Side chains at the interface of a minibinder for sigma-70

The target was RNA polymerase subunit sigma-70 from a Chitinophagaceae bacterium, possibly just one domain of it: MPTTQEQHFIQQLQTHQAIVHKVCNMYVHHVTEREDLFQEISGQAWKAFASFRGDAKFSTWLYRVAINTAVAHYRKQKRTITTITADSFPTIAQSDDTLEKQQAIAMYKAIAALPPVDKALVMLYLDDFSYADIGETLGITANNVAVKMNRLKQKLKVDSEKILETL

The starting binder had 70 residues: DEDEDEKDMLLSALLILLILMYDDEDSEESEEEREERREEIREKADIIARRSSDADIQSLVSLIRRRLSQ

The predicted pose of the binder on its target:
């Protein structure tokens, strides 16, 4: 029998579940593992919901829970040494995909090579989060976000110029 | 393996082009300078698109082109 708090959490999770899907797509490529990670994030968010005071937006808090859970899942996956390649994504070439979905998947694949914290930084940035909101989500200051973003942009720019020169 | 490494590098290059499009915090750019920067991004994306037939690369180039027309 769900409590009032459980009903509220379920409604909030349903409203914001796109956040959880984005994180799952960033960190896990195989469909079955993605579903497992989604359920794990949902469970961790429920456990943490009792201490959520509403000081931050639910979406920002959910992103933090999702990212922390996904990083822990990545460590477990590394232990099993099961390599999930981008080949699991070719099933997405099925005809039900919209152009926007195809573009989003390509963007997730581009982000997939980044270290876990940098993945989160870029994902939030491209999702139009302010540096203040990114900092709240990641537990660092907005200034720290700005420094990290500038450093990452510089590194990626150098790397991309090397690629373009070899083409 | 080797083809996947090249694909990852090309996707990375497209990712930085996408990030640079959203770098509107330089308030001292003229409209002409901003358009030049955006055209350079389009040209680099087009170079990558001509070098690869990969569906993911083409999709990300399409995303960049769509965002540049907004």
């Amino acid at each position: 029998m769900p409590t009032t708090q459980e009903q509220h959490f379920i409604q909030q999770l349903q409203t914001h579940q796109a956040i959880v899907h984005k994180v799952c797509n960033m960190y896990v490529h195989h469909v079955t593992e993605r579903e497992d990670l989604f359920q794990e994030i949902s469970g961790q968010a429920w456990k943490a919901f009792a201490s959520f005071r509403g000081d931050a937006k639910f979406s920002t808090w959910l992103y933090r829970v999702a990212i922390n859970t996904a990083v822990a899942h990545y460590r477990k996956q590394k232990r099993t040494i099961t390599t999930i390649t981008a080949d699991s994504f070719p099933t997405i070439a099925q005809s039900d995909d919209t152009l926007e979905k195809q573009q989003a998947i390509a963007m997730y694949k581009a982000i997939a090579a980044l270290p876990p914290v940098d993945k989160a930084l870029v994902m939030l940035y491209l999702d139009d989060f302010s540096y203040a909101d990114i900092g709240e989500t990641l537990g660092i200051t907005a200034n720290n976000v700005a420094v990290k973003m500038n450093r990452l942009k510089q590194k990626l720019k150098v790397d991309s110029e090397k690629i373009l020169e070899t083409l | 393996d080797e083809d996947e490494d090249e694909k990852d590098m090309l996707l990375s290059a497209l990712l930085i082009l996408l990030i640079l499009m959203y770098d509107d915090e330089d308030s001292e750019e003229s409209e002409e300078e901003r358009e030049e920067r955006r055209e350079e991004i389009r040209e680099k994306a087009d170079i990558i698109a001509r070098r690869s037939s990969d569906a993911d690369i083409q999709s990300l180039v399409s995303l960049i082109r769509r965002r540049l027309s907004q």

The site was largely helical. The binder's first helix lay against hydrophobic target residues including M107, A110, I111, V122, L126 and L156. Its second helix met the target's L164 and L167, and its third ran past Q103, M107 and K109. Every structure and every effect on binding described here was computed, not measured. Each mutant was built on and compared with the reference, the best design up to that point. Mutations always refer to the binder.

When introduced together, M9A in the first helix and L60F in the third improved predicted binding. L60 had rested on the target's M107, whereas the larger phenylalanine also covered A106 and A110, whose small side chains plausibly left room for a ring. A9 kept only a light touch where methionine had packed against the target's I163, and the binder's L10 gained contact there. Neither mutation was tested alone, but both were carried into the new reference.

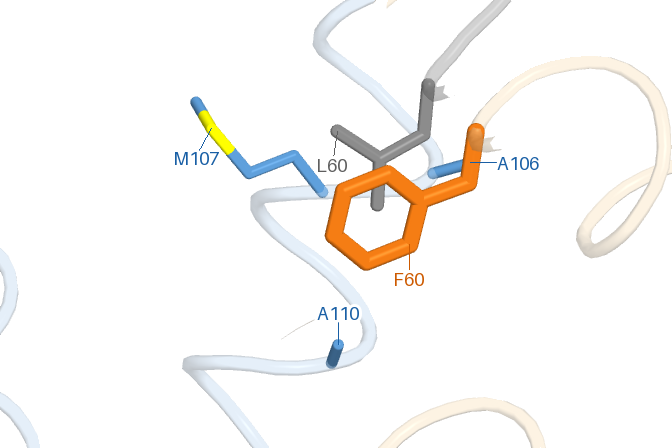
L60F beside the target's A106, M107 and A110, with the old side chain gray, the new one orange and target residues blue. Here and below, any dashes link polar atoms that lie close in one sampled model; the text goes by what most predictions agree on, which may be fewer bonds.

The L10Y, R51E mutant seemed, in the model, to bind far less strongly than the reference. L10 had packed on the target's I163, which R51 of the second helix only grazed. A bulkier ring or a reversed charge might have disturbed that corner, but the mutant had no reliable bound structure to inspect. It was discarded.

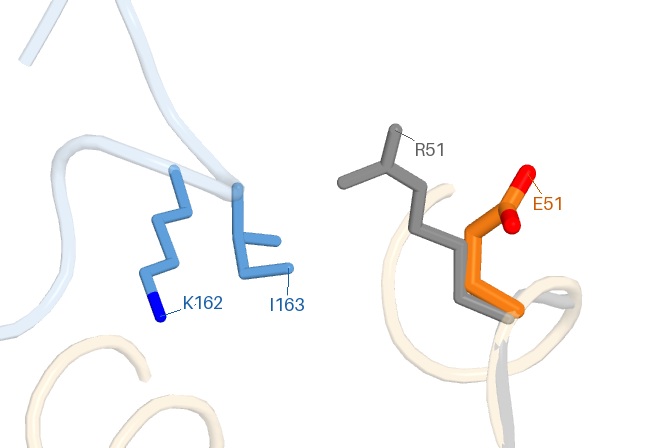
R51E near the target's K162 and I163, overlaid on the reference pose.

A9I with S12E was evaluated next, and the prediction was strongly unfavorable. Both original side chains were small and lay close to the target's D159 and S160, with S12 also near L156. The replacements may have crowded this face of the first helix, and glutamate may have been repelled by D159. No dependable pose emerged, and the reference stood.

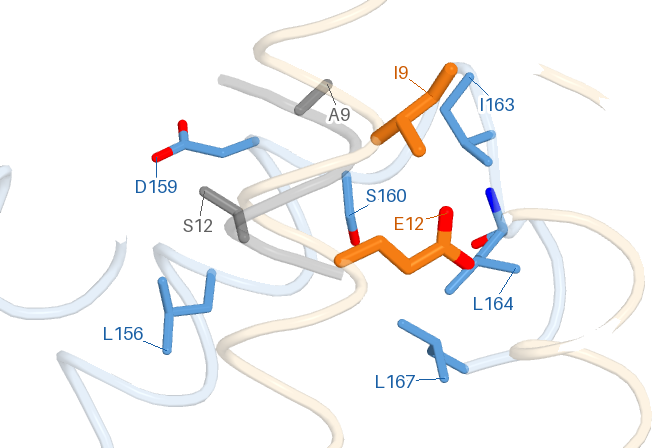
S12E and A9I on the reference pose, with the target's L156, D159, S160 and I163.

On the next prediction, A9P, R51K and F60A together made binding much weaker, leaving the binder without a credible placement. Alanine could not span the target's A106, M107 and A110 as F60 had, and proline tends to disrupt a helix. Either could have outweighed the conservative change at 51. None was kept.

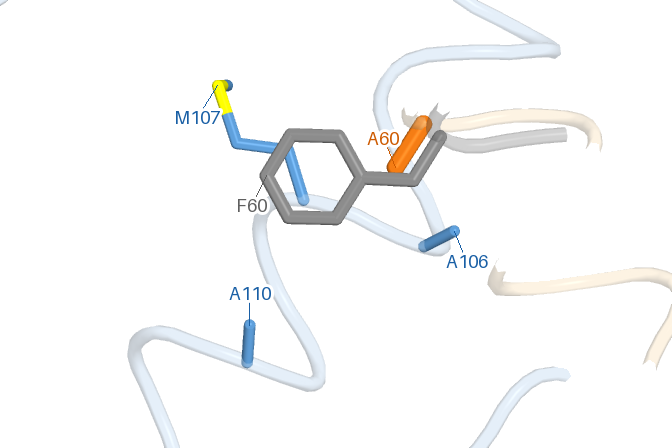
F60A on the reference pose, facing the target's A106, M107 and A110.

Introducing I19V, I48N and R66M severely impaired predicted binding, and no trustworthy complex was obtained. Each helix was affected. I19 had packed on the target's Y125 and K153, I48 had brushed I163 and L164, and R66 had lain against E100 and hydrogen-bonded to Q103. Methionine could not donate that bond, though its share of the loss was unknown. The reference stayed.

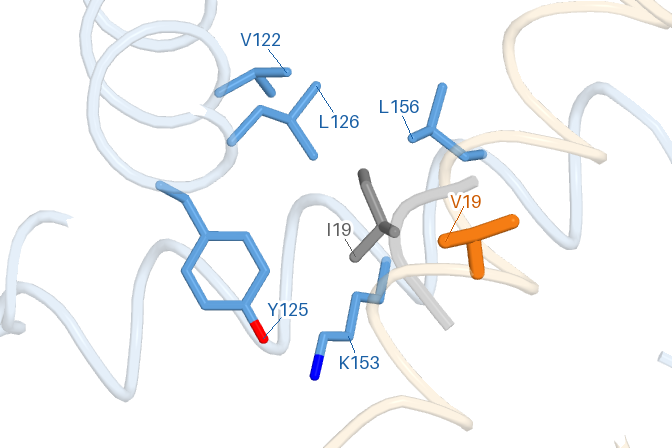
I19V on the reference pose, among the target's V122, Y125, L126, K153 and L156.

The variant carrying R51Y and L63M appeared to bind far more weakly in the calculation, with no settled pose, and was dropped. R51 had made only a glancing contact with the target's I163, while L63 in the third helix had packed on Q103 and M107. Methionine is also hydrophobic, but its flexible, unbranched chain may have fitted less well.

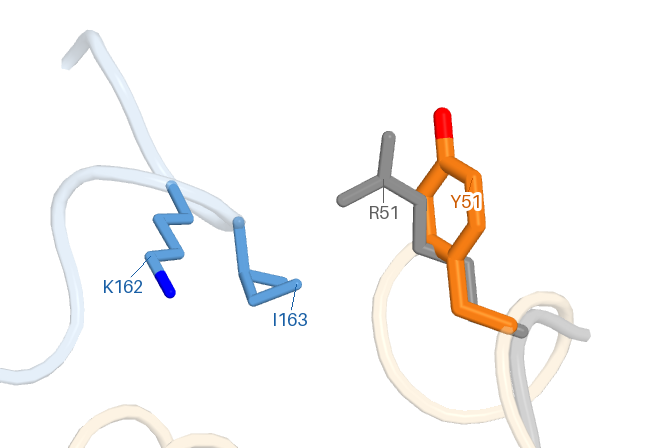
R51Y overlaid on the reference pose near the target's K162 and I163.

E6K, L17K and I19V, all in the first helix, were assessed together, and the computed verdict was strongly unfavorable. E6 had scarcely reached the target's I163, and L17 had no consistent target contact, although a lysine there might have upset the binder's own packing. The binder again lacked a reliable pose and was set aside. Two failures now shared I19V, which cast suspicion on shortening that side chain without proving it responsible.

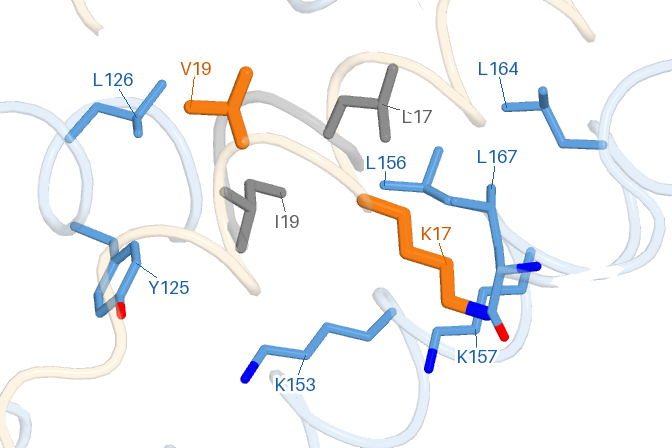
I19V and L17K on the reference pose, with target residues including Y125, K153, L156 and L164.

According to the model, L15V with R67N made binding much weaker, and the pair was rejected. L15 had reached from the first helix into a hydrophobic patch formed by the target's I111, L114 and L156, whereas R67 had no steady partner on the target. The shorter valine, which also suits helices less, was the likelier cause, but there was no convincing pose to confirm it.

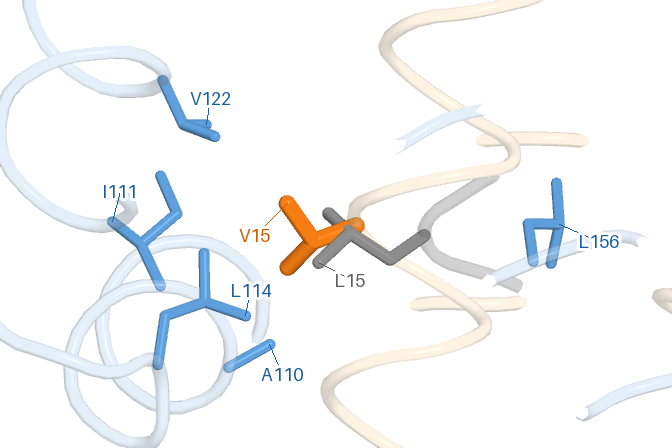
L15V with the target's A110, I111, L114, V122 and L156.

When K44Q and L63M were introduced, predicted binding fell sharply and the binder's placement became uncertain. K44, in the second helix, had packed against the target's L164 and L167, presumably through lysine's long hydrocarbon stem. L63M again altered the residue facing Q103 and M107, making it a suspect in two failures, though never alone. The reference was unchanged.

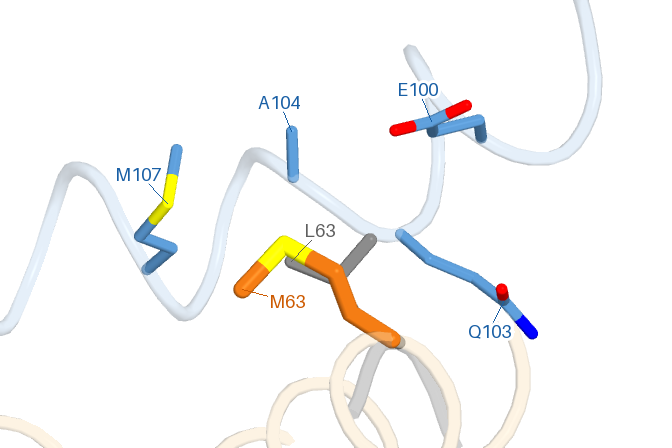
L63M on the reference pose, beside the target's E100, Q103, A104 and M107.

The Y22K, S59A mutant seemed, by prediction, to bind more strongly than the reference. At the end of the first helix, Y22 had packed on the target's L126. Lysine instead laid its stem on Y125 and formed a salt bridge with D128, so one side chain served both an aromatic surface and an acidic loop residue. In the third helix, S59 had skimmed the target's Q103 and A106, while A59 packed on Q102, and the binder's S62 regained a hydrogen bond to Q103. The credit could not be divided, and both mutations entered the reference.

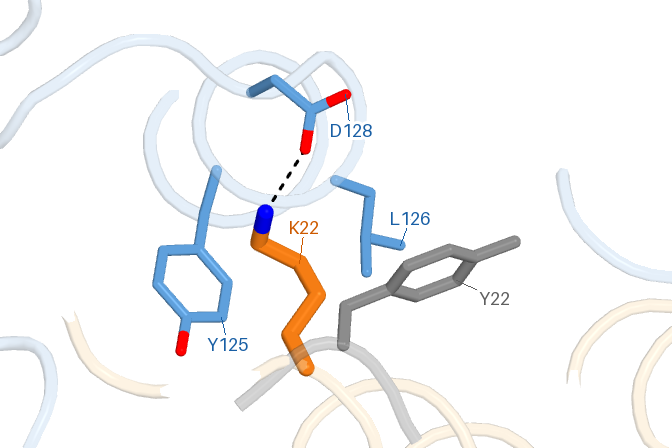
Y22K with the target's Y125, L126 and D128.

I16S was evaluated by itself, and the prediction was favorable. This first-helix isoleucine had packed on the target's K153 and L156. Serine kept only the L156 contact, which the binder's I19 now made as well. Perhaps the smaller residue let the helix settle more comfortably, so a hydrophobic contact was not necessarily worth its bulk. This mutant became the reference.

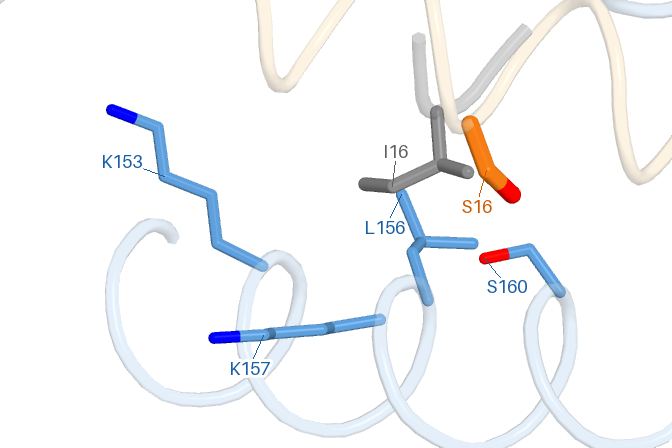
I16S beside the target's K153, L156, K157 and S160.

On the following prediction, D1S, L20E and R51N made binding stronger. Position 1 had no lasting target contact before or after. L20 had packed on the target's K153 and K157, and E20 only grazed K157, although a negative charge plausibly suited those lysines even without a salt bridge. N51 packed on L167, as arginine had in this reference. Elsewhere the binder's D23 gained a hydrogen bond to Y125, L11 met A110, and L10 moved from L167 to I163, while A13 lost I163 and I19 lost Y125. No single change explained the gain, and all three mutations were carried forward.

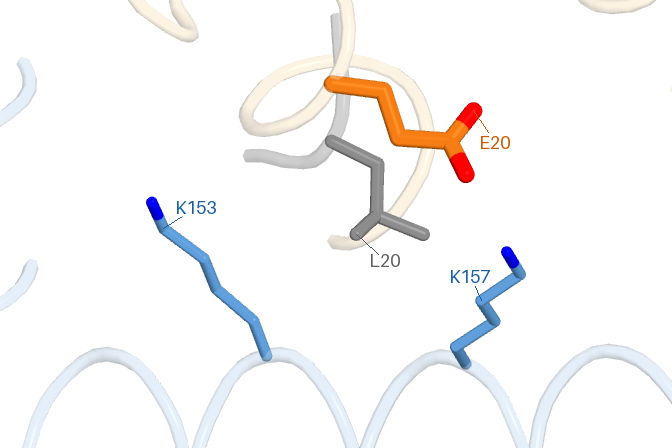
L20E with the target's K153 and K157.

Adding E4A and S12L greatly impaired predicted binding, and no reliable pose remained. E4, near the binder's N terminus, had no regular target contact, while S12 lay just within reach of the target's L156. Leucine might have been too large for that space. The pair was not retained.

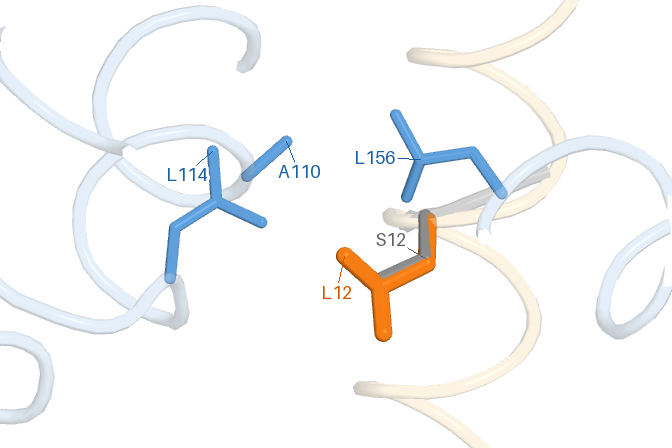
S12L from the double mutant, on the reference pose with the target's A110, L114 and L156.

S12L alone also appeared in the model to bind far less strongly than the reference, again without a dependable pose, and was rejected. This mutation was therefore sufficient for the loss. Serine's slight contact with the target's L156 probably marked a tight gap, where even a hydrophobic side chain in hydrophobic surroundings could not be accommodated.

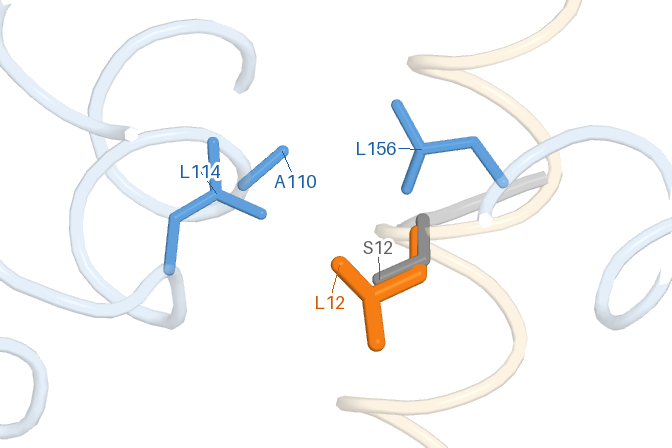
S12L alone, on the reference pose with the target's A110, L114 and L156.

E25R with E28D was evaluated, and the computed effect was about neutral. Both lay in the loop after the first helix, and neither touched the target consistently before or after. Even a charge reversal seemed to matter little without a partner. The reference was kept.

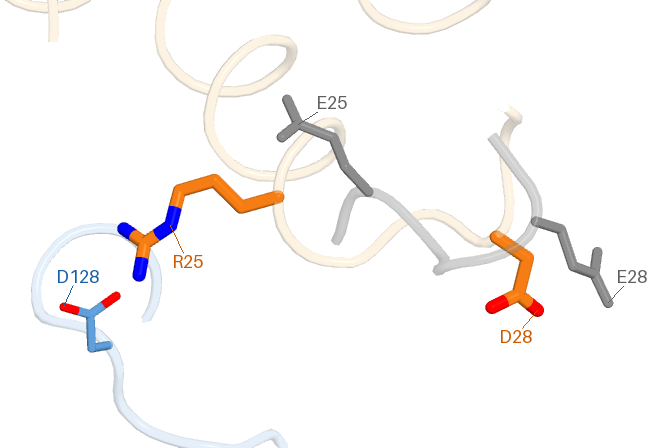
E25R and E28D, shown with the target's D128.

By the calculation, S12W made binding much weaker. Where serine had brushed the target's L156, tryptophan packed on I111, but in a shifted pose. The binder's L10 lost I163, and K22 lost its packing on L126 and D128. The ring apparently found room only by displacing the binder, consistent with the failures of leucine and glutamate here. It was not adopted.

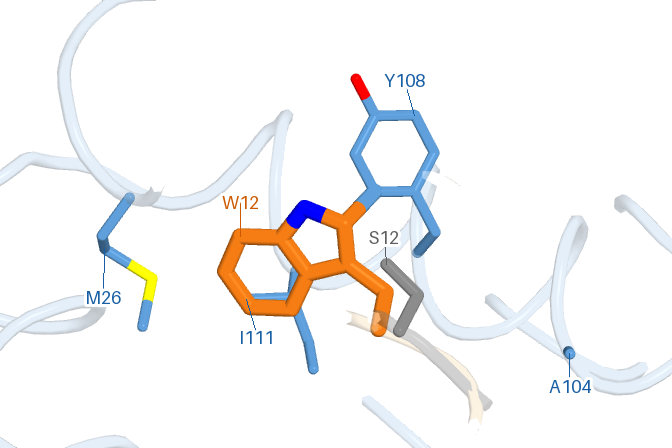
S12W near the target's M26, A104, Y108 and I111, with the reference binder overlaid on the mutant's pose.

Together, S16T, I19L and F60S impaired predicted binding. T16 added a hydrogen bond to the backbone of the target's L156 and packing on K157 and S160, while L19 exchanged V122 and K153 for Y125 and L126. S60, however, merely grazed A106 where the ring had covered A106, M107 and A110, and the binder's S62 lost its bond to Q103. That lost coverage was a plausible cause, though not isolated. The reference stayed.

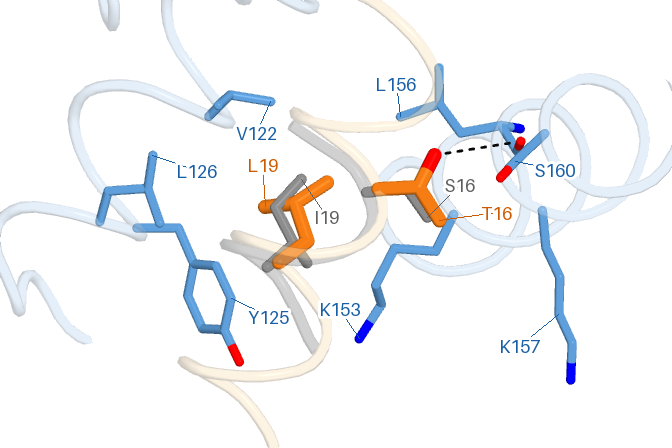
I19L and S16T with target residues including V122, Y125, L126, K153 and L156.

The L11F, L15E variant seemed, as modelled, to bind far less strongly, and could not be placed with confidence. L11 had packed on the target's A110, and L15 on A110, I111 and L114. Burying a carboxylate in that patch would be costly, and the larger ring at 11 may have added crowding. Neither was kept.

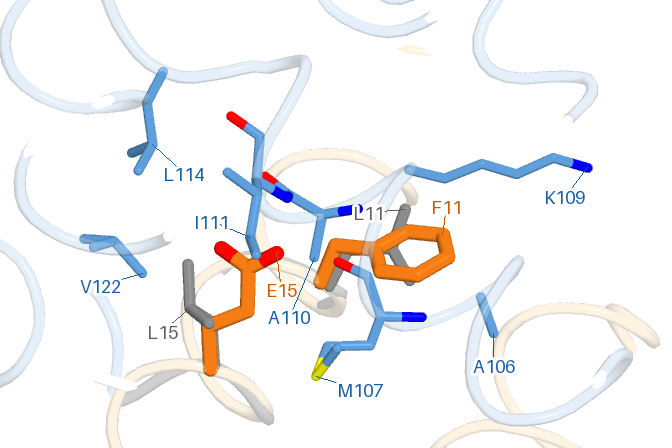
L15E and L11F on the reference pose, with target residues including A110, I111 and L114.

The best design overall carried D1S, M9A, I16S, L20E, Y22K, R51N, S59A and L60F. It had a confidently modelled interface and was predicted to bind far better than the start: SEDEDEKDALLSALLSLLIEMKDDEDSEESEEEREERREEIREKADIIARNSSDADIQAFVSLIRRRLSQ

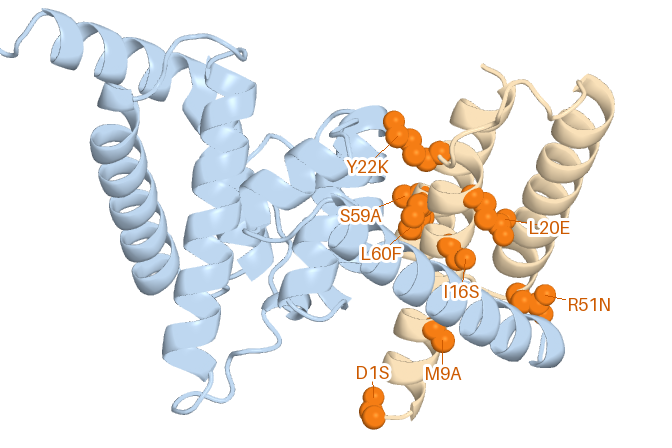
The final complex, with the target pale blue, the binder pale orange and side chains that differ from the start as orange spheres.

The predictions favored a hydrophobic center with closely fitted side chains. The binder's L11 and L15 covered the target's A110, I111 and L114, L18 met M107 and L126, and I19 met V122 and K153. From the third helix, F60 spread over A106, M107 and A110, with L63 beside it. The binder's A9, L10, K44, I47, I48 and N51 covered the target's I163, L164 and L167. Small residues were preferred at binder positions 12 and 16, the clearest lessons because both were tested singly.

Around that center, the favored design matched charges and hydrogen bonds. The binder's K22 paired with the target's D128, D23 with K153 and Y125, D56 with K109, and R66 with E100, while S62 and R66 bonded to Q103. Of these, only K22 came from a mutation. The predictions argued most firmly against bulk at position 12. On the weaker evidence of combined mutations, they also argued against shrinking L15, I19 or F60, placing a charge at 15, putting proline in the first helix, or exchanging L63 for methionine.